Side-chain swaps in a minibinder against a CBS domain protein

The starting design is a 93-residue helical minibinder that sits against a largely helical surface of its target, a CBS domain-containing protein from Thermotogota. Every structure and outcome here is a computed prediction, untested by experiment.

Target: MRVYDVMVRDVTAVTQEDSVENVVRIMATQFLSGVPVVTEDMRVIGFVSESDIIRAAIPGYFSLLQSTTFIPDMSQFLKMAAKLRDKPVREIMTHPPLVVNENASLAHVADLMIKHNVKILPVVDEHGRLLGVITRTNIVRAAMEGYL

Starting design: GATEELQILLEFYVALPGKEAEEREARRLRKFFERLFPKMTLEELEINLRDAREERENAKKSNEDKTTKRKMVRLFSMIIELLEKEIAKKKAQ

The predicted pose of the binder on its target:
Amino acid sequence: MRVYDVMVRDVTAVTQEDSVENVVRIMATQFLSGVPVVTEDMRVIGFVSESDIIRAAIPGYFSLLQSTTFIPDMSQFLKMAAKLRDKPVREIMTHPPLVVNENASLAHVADLMIKHNVKILPVVDEHGRLLGVITRTNIVRAAMEGYL
Amino acid sequence: GATEELQILLEFYVALPGKEAEEREARRLRKFFERLFPKMTLEELEINLRDAREERENAKKSNEDKTTKRKMVRLFSMIIELLEKEIAKKKAQ
Repeated sequence: MRVYDVMVRDVTAVTQEDSVENVVRIMATQFLSGVPVVTEDMRVIGFVSESDIIRAAIPGYFSLLQSTTFIPDMSQFLKMAAKLRDKPVREIMTHPPLVVNENASLAHVADLMIKHNVKILPVVDEHGRLLGVITRTNIVRAAMEGYL
Repeated sequence: GATEELQILLEFYVALPGKEAEEREARRLRKFFERLFPKMTLEELEINLRDAREERENAKKSNEDKTTKRKMVRLFSMIIELLEKEIAKKKAQ
């Protein structure tokens, strides 16, 4: 079973000049944890994950939740997140992106996701053009169906 | 985990424009807190209630834009409601 057998093909991409609000809208409406960033000719130049958005809203050494109470931290997070809304995606995106080829094995992609601690990867052709995304859930579902 | 889930829900709630998006994300946040608050002790719930009331007042006084302030006040009002409900439930046991 290969990446092209299980990948999500119907994915909305953005350009690096699109707003963070637009990425958030795509994630919310398409139920995806990441959005590819492409050039006008569909070459993948970056990727925005849920982690990229969270990291941009909170500095790397600033923790939102500790254990018992988090309400004042929530206020700070909401104020910072509101300021991200209009920023261009290039300011928060992962670049260069980690990508996988559509002909890759699912085992190879699973290893990459573990090694890099990621849940979703853009899938590209031999020219680096976007074909879709592959998620950890896509791989787990395929493995379970293969055994049942 | 739970921390990342809350952060994304908060981002969607504050960042997305429009009444329908706000209502959808508010419902998701309500469900998140309905799972979270029953796991807390009465003392933890009362501390969070005090903090939520304070942060609601702080949001009203803040320098944020009108939309952000309204959304924050709405969120903390919902949290206060849920905390009061859970506290009453635990005191009745």

Binder helix 1 lies along target V24, I53, I54, F77 and L78, while helices 2 to 4 gather around the target stretch from F70 to A82. Each mutant is built on the baseline, the best design so far, and compared with it. Residues belong to the binder unless marked as the target's.

Would E4->D bind the target more weakly than the baseline, or more strongly? Prediction: probably neither. Both acidic side chains only graze target I54 from helix 1, so shortening this one seems to matter little. E4 stays.

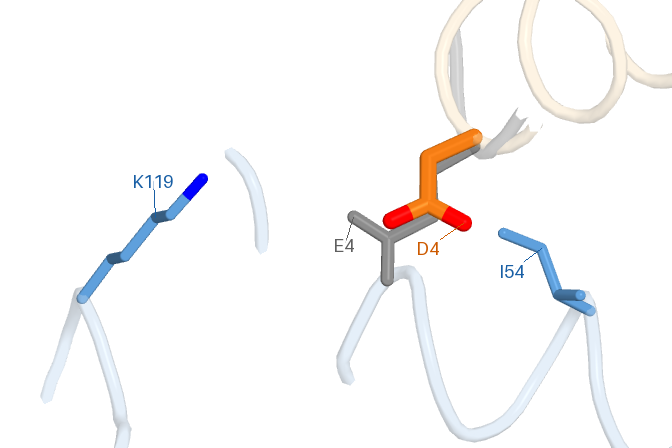
E4->D near target I54 and K119, with the old side chain gray, the new one orange and target residues blue. Throughout, dashed lines are the polar contacts of just the one model drawn; the discussion ignores those that don't recur across predictions.

Is A15->I expected to be the better binder? Prediction: yes, better. At the end of helix 1, alanine touches only target R85. Isoleucine reaches target E21, V24 and A81 and makes a backbone hydrogen bond to target R85. Its larger nonpolar side chain probably fills space that alanine leaves empty. This mutant becomes the baseline.

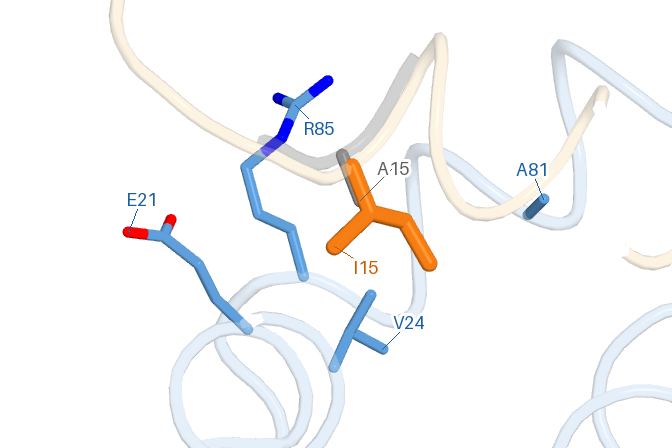
A15->I with target E21, V24, A81 and R85.

Is F76->Y likely to improve on the baseline? Prediction: no, roughly equal. This helix 4 ring rests against target I71, M74 and S75. Tyrosine adds hydrogen bonds to target I71 and S75, but packing lost elsewhere may offset them. F76 stays.

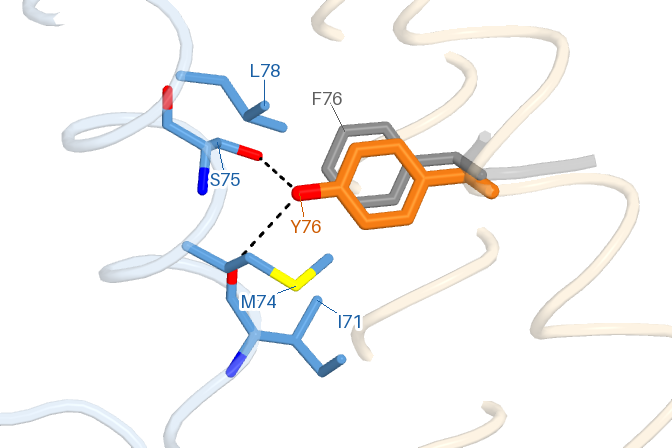
F76->Y with target I71, M74, S75 and L78.

Would ordering L16->M/F33->Q/D65->A give me a better binder? Prediction: no, a far worse one, with no reliable placement on the target. In the baseline, loop residue L16 meets target V24 and R25, F33 in helix 2 brushes target F70 and M74, and loop residue D65 pairs with target R85. Losing that salt bridge may contribute, but no swap is isolated.

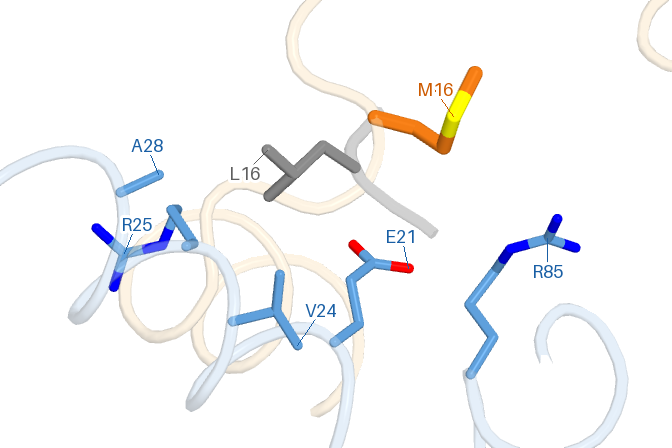
L16->M overlaid on the baseline pose, near target V24, R25 and A28.

How does V14->Q/P17->Y/N48->T rate as a change to binding? Prediction: very harmful, most likely. V14 in helix 1 nestles against target L78, A81 and A82, loop residue P17 meets target E21, and N48 in helix 3 meets target F70 and I71. Polar glutamine may suit valine's nonpolar patch poorly, though the mutant's contacts are too uncertain to tell.

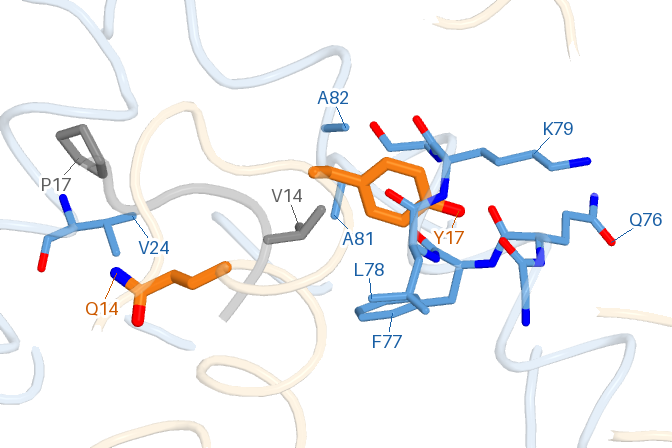
V14->Q/P17->Y overlaid on the baseline pose, near target V24, L78, A81 and A82.

Would L10->M/E55->F/E64->Y weaken binding or strengthen it? Prediction: weaken it greatly, leaving no dependable pose. L10 in helix 1 ordinarily touches target M74, F77 and L78. E55 in helix 3 hydrogen-bonds to target S75, and loop residue E64 forms a salt bridge with target K83. Replacing both carboxylates with bulky rings plausibly breaks those links.

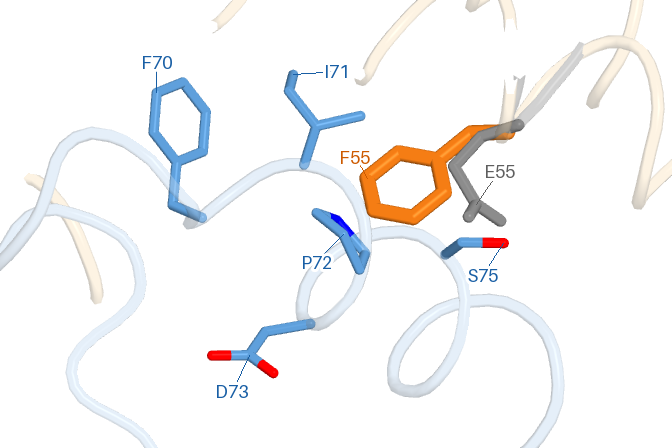
E55->F overlaid on the baseline pose, near target I71, P72 and S75.

Is Q7->A/L16->G/E55->G expected to be the better binder? Prediction: no, far worse. The swaps trim away side chains that reach target I54, L64 and F77 (Q7, helix 1), target V24 and R25 (L16), and target I71, P72 and S75 (E55). No clear binding arrangement emerges, perhaps because several patches lose cover at once.

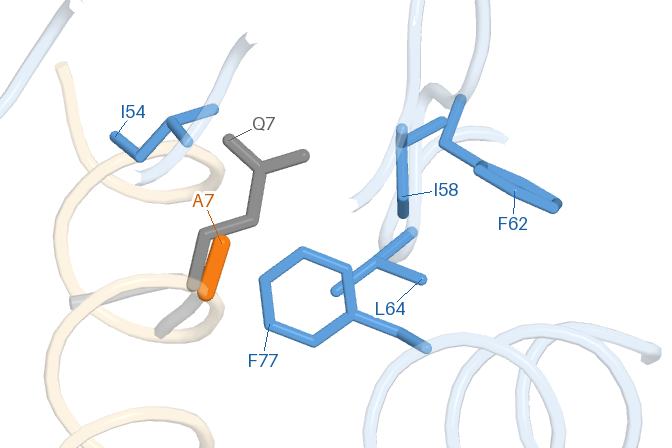
Q7->A overlaid on the baseline pose, near target I54, L64 and F77.

Is F33->L/L36->V/D65->P likely to improve on the baseline? Prediction: no, a large step backward. In helix 2, L33 settles against target F70, while V36 loses leucine's faint contact with target L65 and F70. P65 gives up the salt bridge to target R85, and the links from V14 to target R85 and E64 to target K83 also disappear. Those polar losses are a plausible cause.

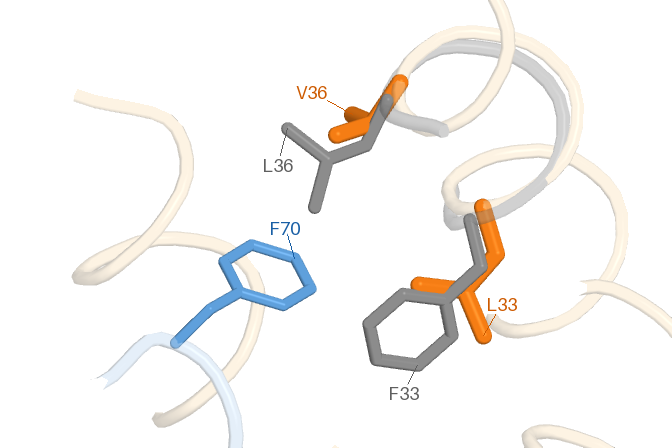
F33->L/L36->V near target F70, with the old binder overlaid on the new pose.

Would ordering N48->D/M72->A/L75->G give me a better binder? Prediction: no, a far worse one that cannot be placed with confidence. In helix 4, M72 covers target S75, L78 and K79, and L75 also meets target L78. Shrinking both probably uncovers nonpolar surface, while D48 adds charge where asparagine meets target F70 and I71.

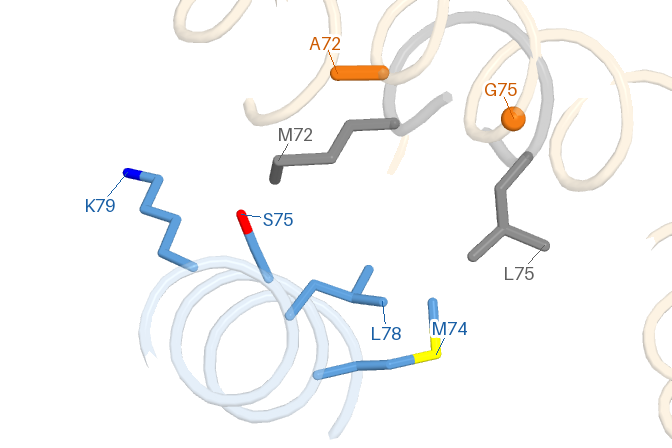
M72->A/L75->G overlaid on the baseline pose, near target M74, S75, L78 and K79.

How does L10->I/N48->D/L75->V rate as a change to binding? Prediction: very harmful, most likely. Both leucines touch target L78 in the baseline, and their beta-branched replacements generally suit helices less well. N48->D is shared with the previous mutant and so is a suspect, but with no trustworthy pose the cause stays open.

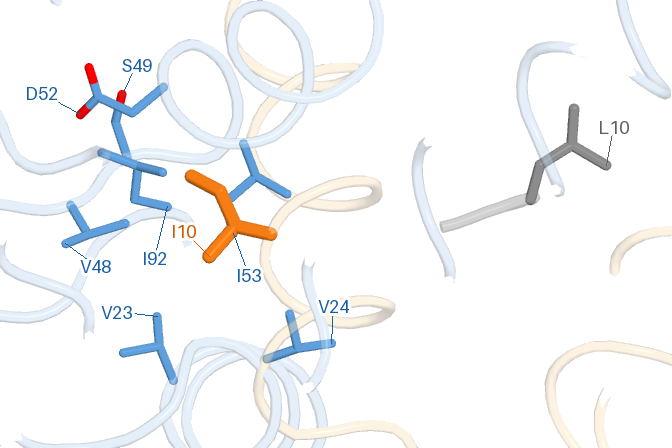
L10->I overlaid on the baseline pose, with target V23, V24, D52 and I53.

Would I8->E/E11->K/R24->V bind more weakly or more strongly? Prediction: more weakly, most likely. In helix 1, E8 loses isoleucine's contacts with target E50 and I54, possibly repelled by the target's glutamate. K11 keeps target I54 and F77 but loses target I53 and a hydrogen bond to the target I54 backbone. V24 in helix 2 drops a glancing contact with target A28.

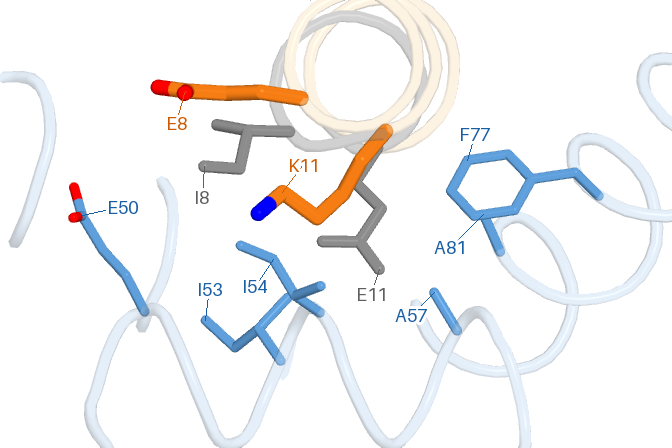
I8->E/E11->K with target E50, I53, I54 and F77.

Is E11->M/F12->Y/F32->Y expected to be the better binder? Prediction: yes, far better. M11 offers target I53 and F77 an uncharged, flexible side chain in place of an acid. Y12 keeps the ring's contacts with target V24, M27 and A28 and adds a hydrogen bond to target E50. Y32 loses contact with target L65. The helix 1 swaps look the likelier contributors, though neither is tested alone. All three enter the baseline.

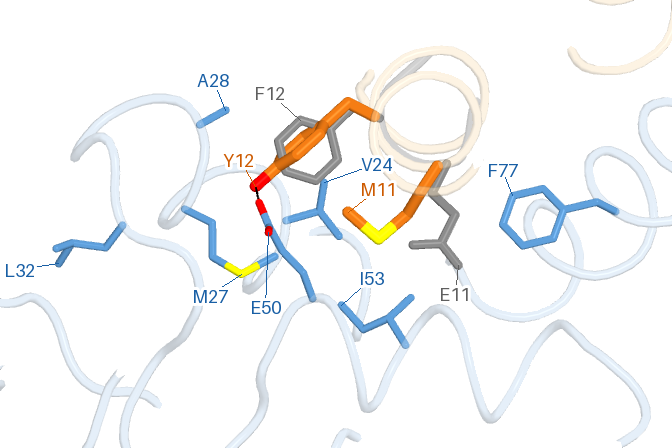
E11->M/F12->Y with target V24, M27, A28, E50, I53 and F77.

Is A52->G likely to improve on the baseline? Prediction: no, roughly equal. This helix 3 position only skims target I71 either way, so its methyl group appears to add little. A52 stays.

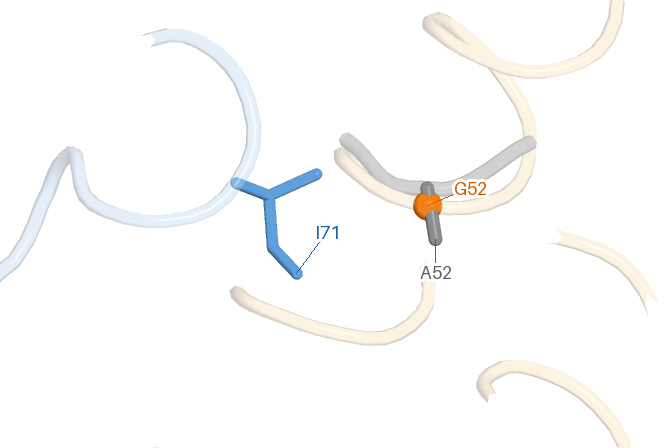
A52->G beside target I71.

Would ordering I8->P/Y12->P/T67->N give me a better binder? Prediction: no, a far worse one, without a settled pose. Proline lacks the backbone NH that a helix needs, so two probably distort helix 1 as well as removing the side chains that meet target E50 and its neighbors. T67 in helix 4 has only a marginal contact with target R85 to lose.

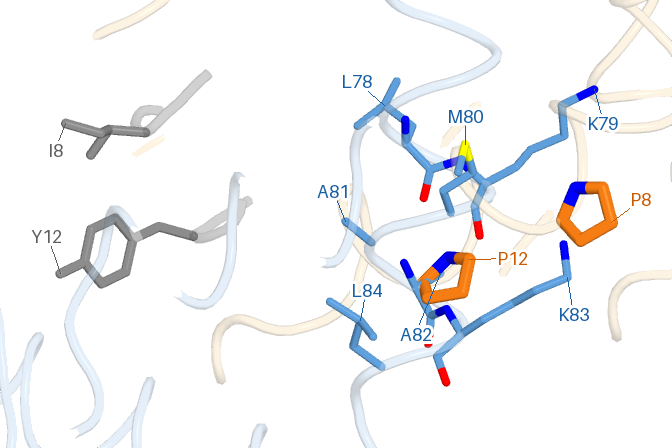
I8->P/Y12->P overlaid on the baseline pose, with target L78 through L84.

How does M11->R rate as a change to binding? Prediction: very harmful, most likely. Arginine still reaches target I53 and F77, but Y12 loses packing against target M27 and E50, and L16 against target A28. This single swap suggests that a long, charged side chain fits the nonpolar site badly and disturbs its neighbors.

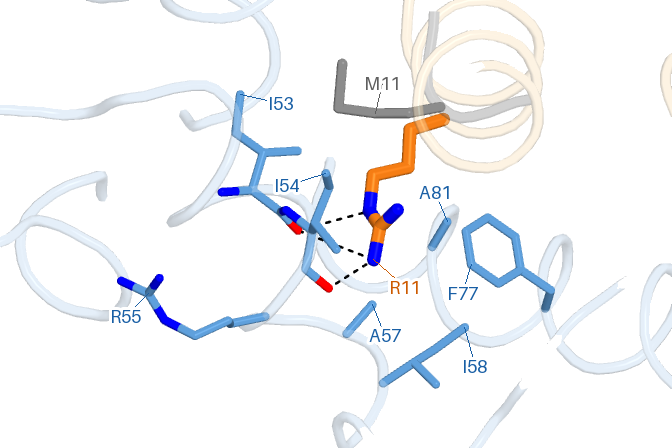
M11->R with target I53, I54, R55 and F77.

Would I15->W/M72->Q/I79->K weaken binding or strengthen it? Prediction: weaken it greatly. Tryptophan may overfill isoleucine's space between target V24 and A81. In helix 4, polar glutamine replaces methionine beside target L78, and charged lysine replaces isoleucine beside target M74. The mutant has no convincing placement to distinguish these explanations.

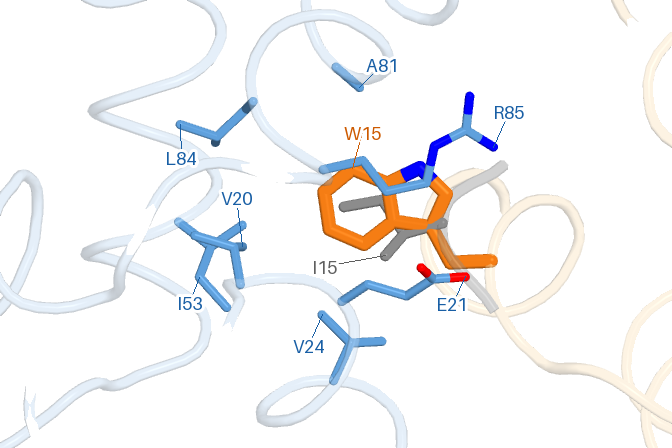
I15->W with target E21, V24, A81 and R85.

Is L10->G/V14->I/I79->V expected to be the better binder? Prediction: no, comparable. G10 gives up most of leucine's contact with target M74, F77 and L78, and V79 leaves target M74. I14 keeps valine's contacts and adds target A82, which may compensate, although the contacts do not fully explain this tolerance. The baseline stays.

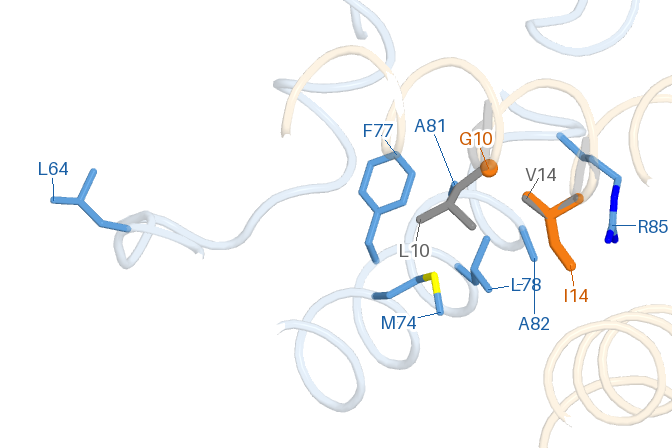
L10->G/V14->I with target M74, F77, L78, A81 and A82.

The best design overall carries E11->M/F12->Y/A15->I/F32->Y and is predicted to bind far better than the start, with a confidently modelled interface.

Final design: GATEELQILLMYYVILPGKEAEEREARRLRKYFERLFPKMTLEELEINLRDAREERENAKKSNEDKTTKRKMVRLFSMIIELLEKEIAKKKAQ

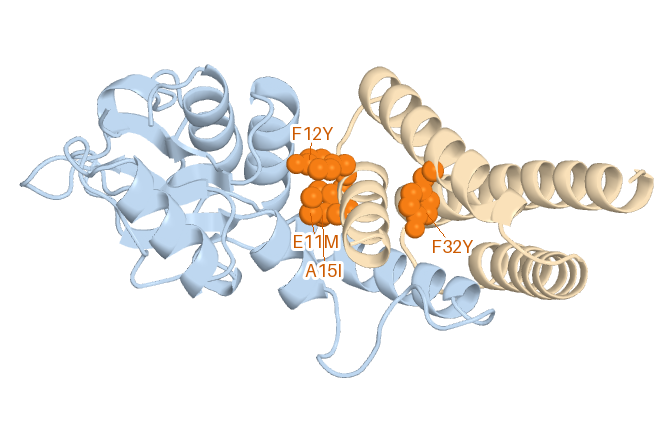
The final complex, with the target pale blue, the binder pale orange and side chains that differ from the start as orange spheres.

The predictions favor a closely fitting, mostly nonpolar face on helix 1: isoleucine at 15 against target V24 and A81, methionine at 11 against target I53 and F77, and tyrosine at 12, whose hydroxyl can reach target E50. Single swaps support the choices at 11 and 15. Combined swaps suggest, less firmly, keeping I8, L16, M72 and L75 nonpolar, N48 uncharged, and the acids E55, E64 and D65 facing target S75, K83 and R85.

The modest swaps at 4, 52 and 76 make little predicted difference, and even L10 can go in one combination. The predictions disfavor positive charge at 11, prolines within helix 1, and most attempts to replace several interface side chains at once.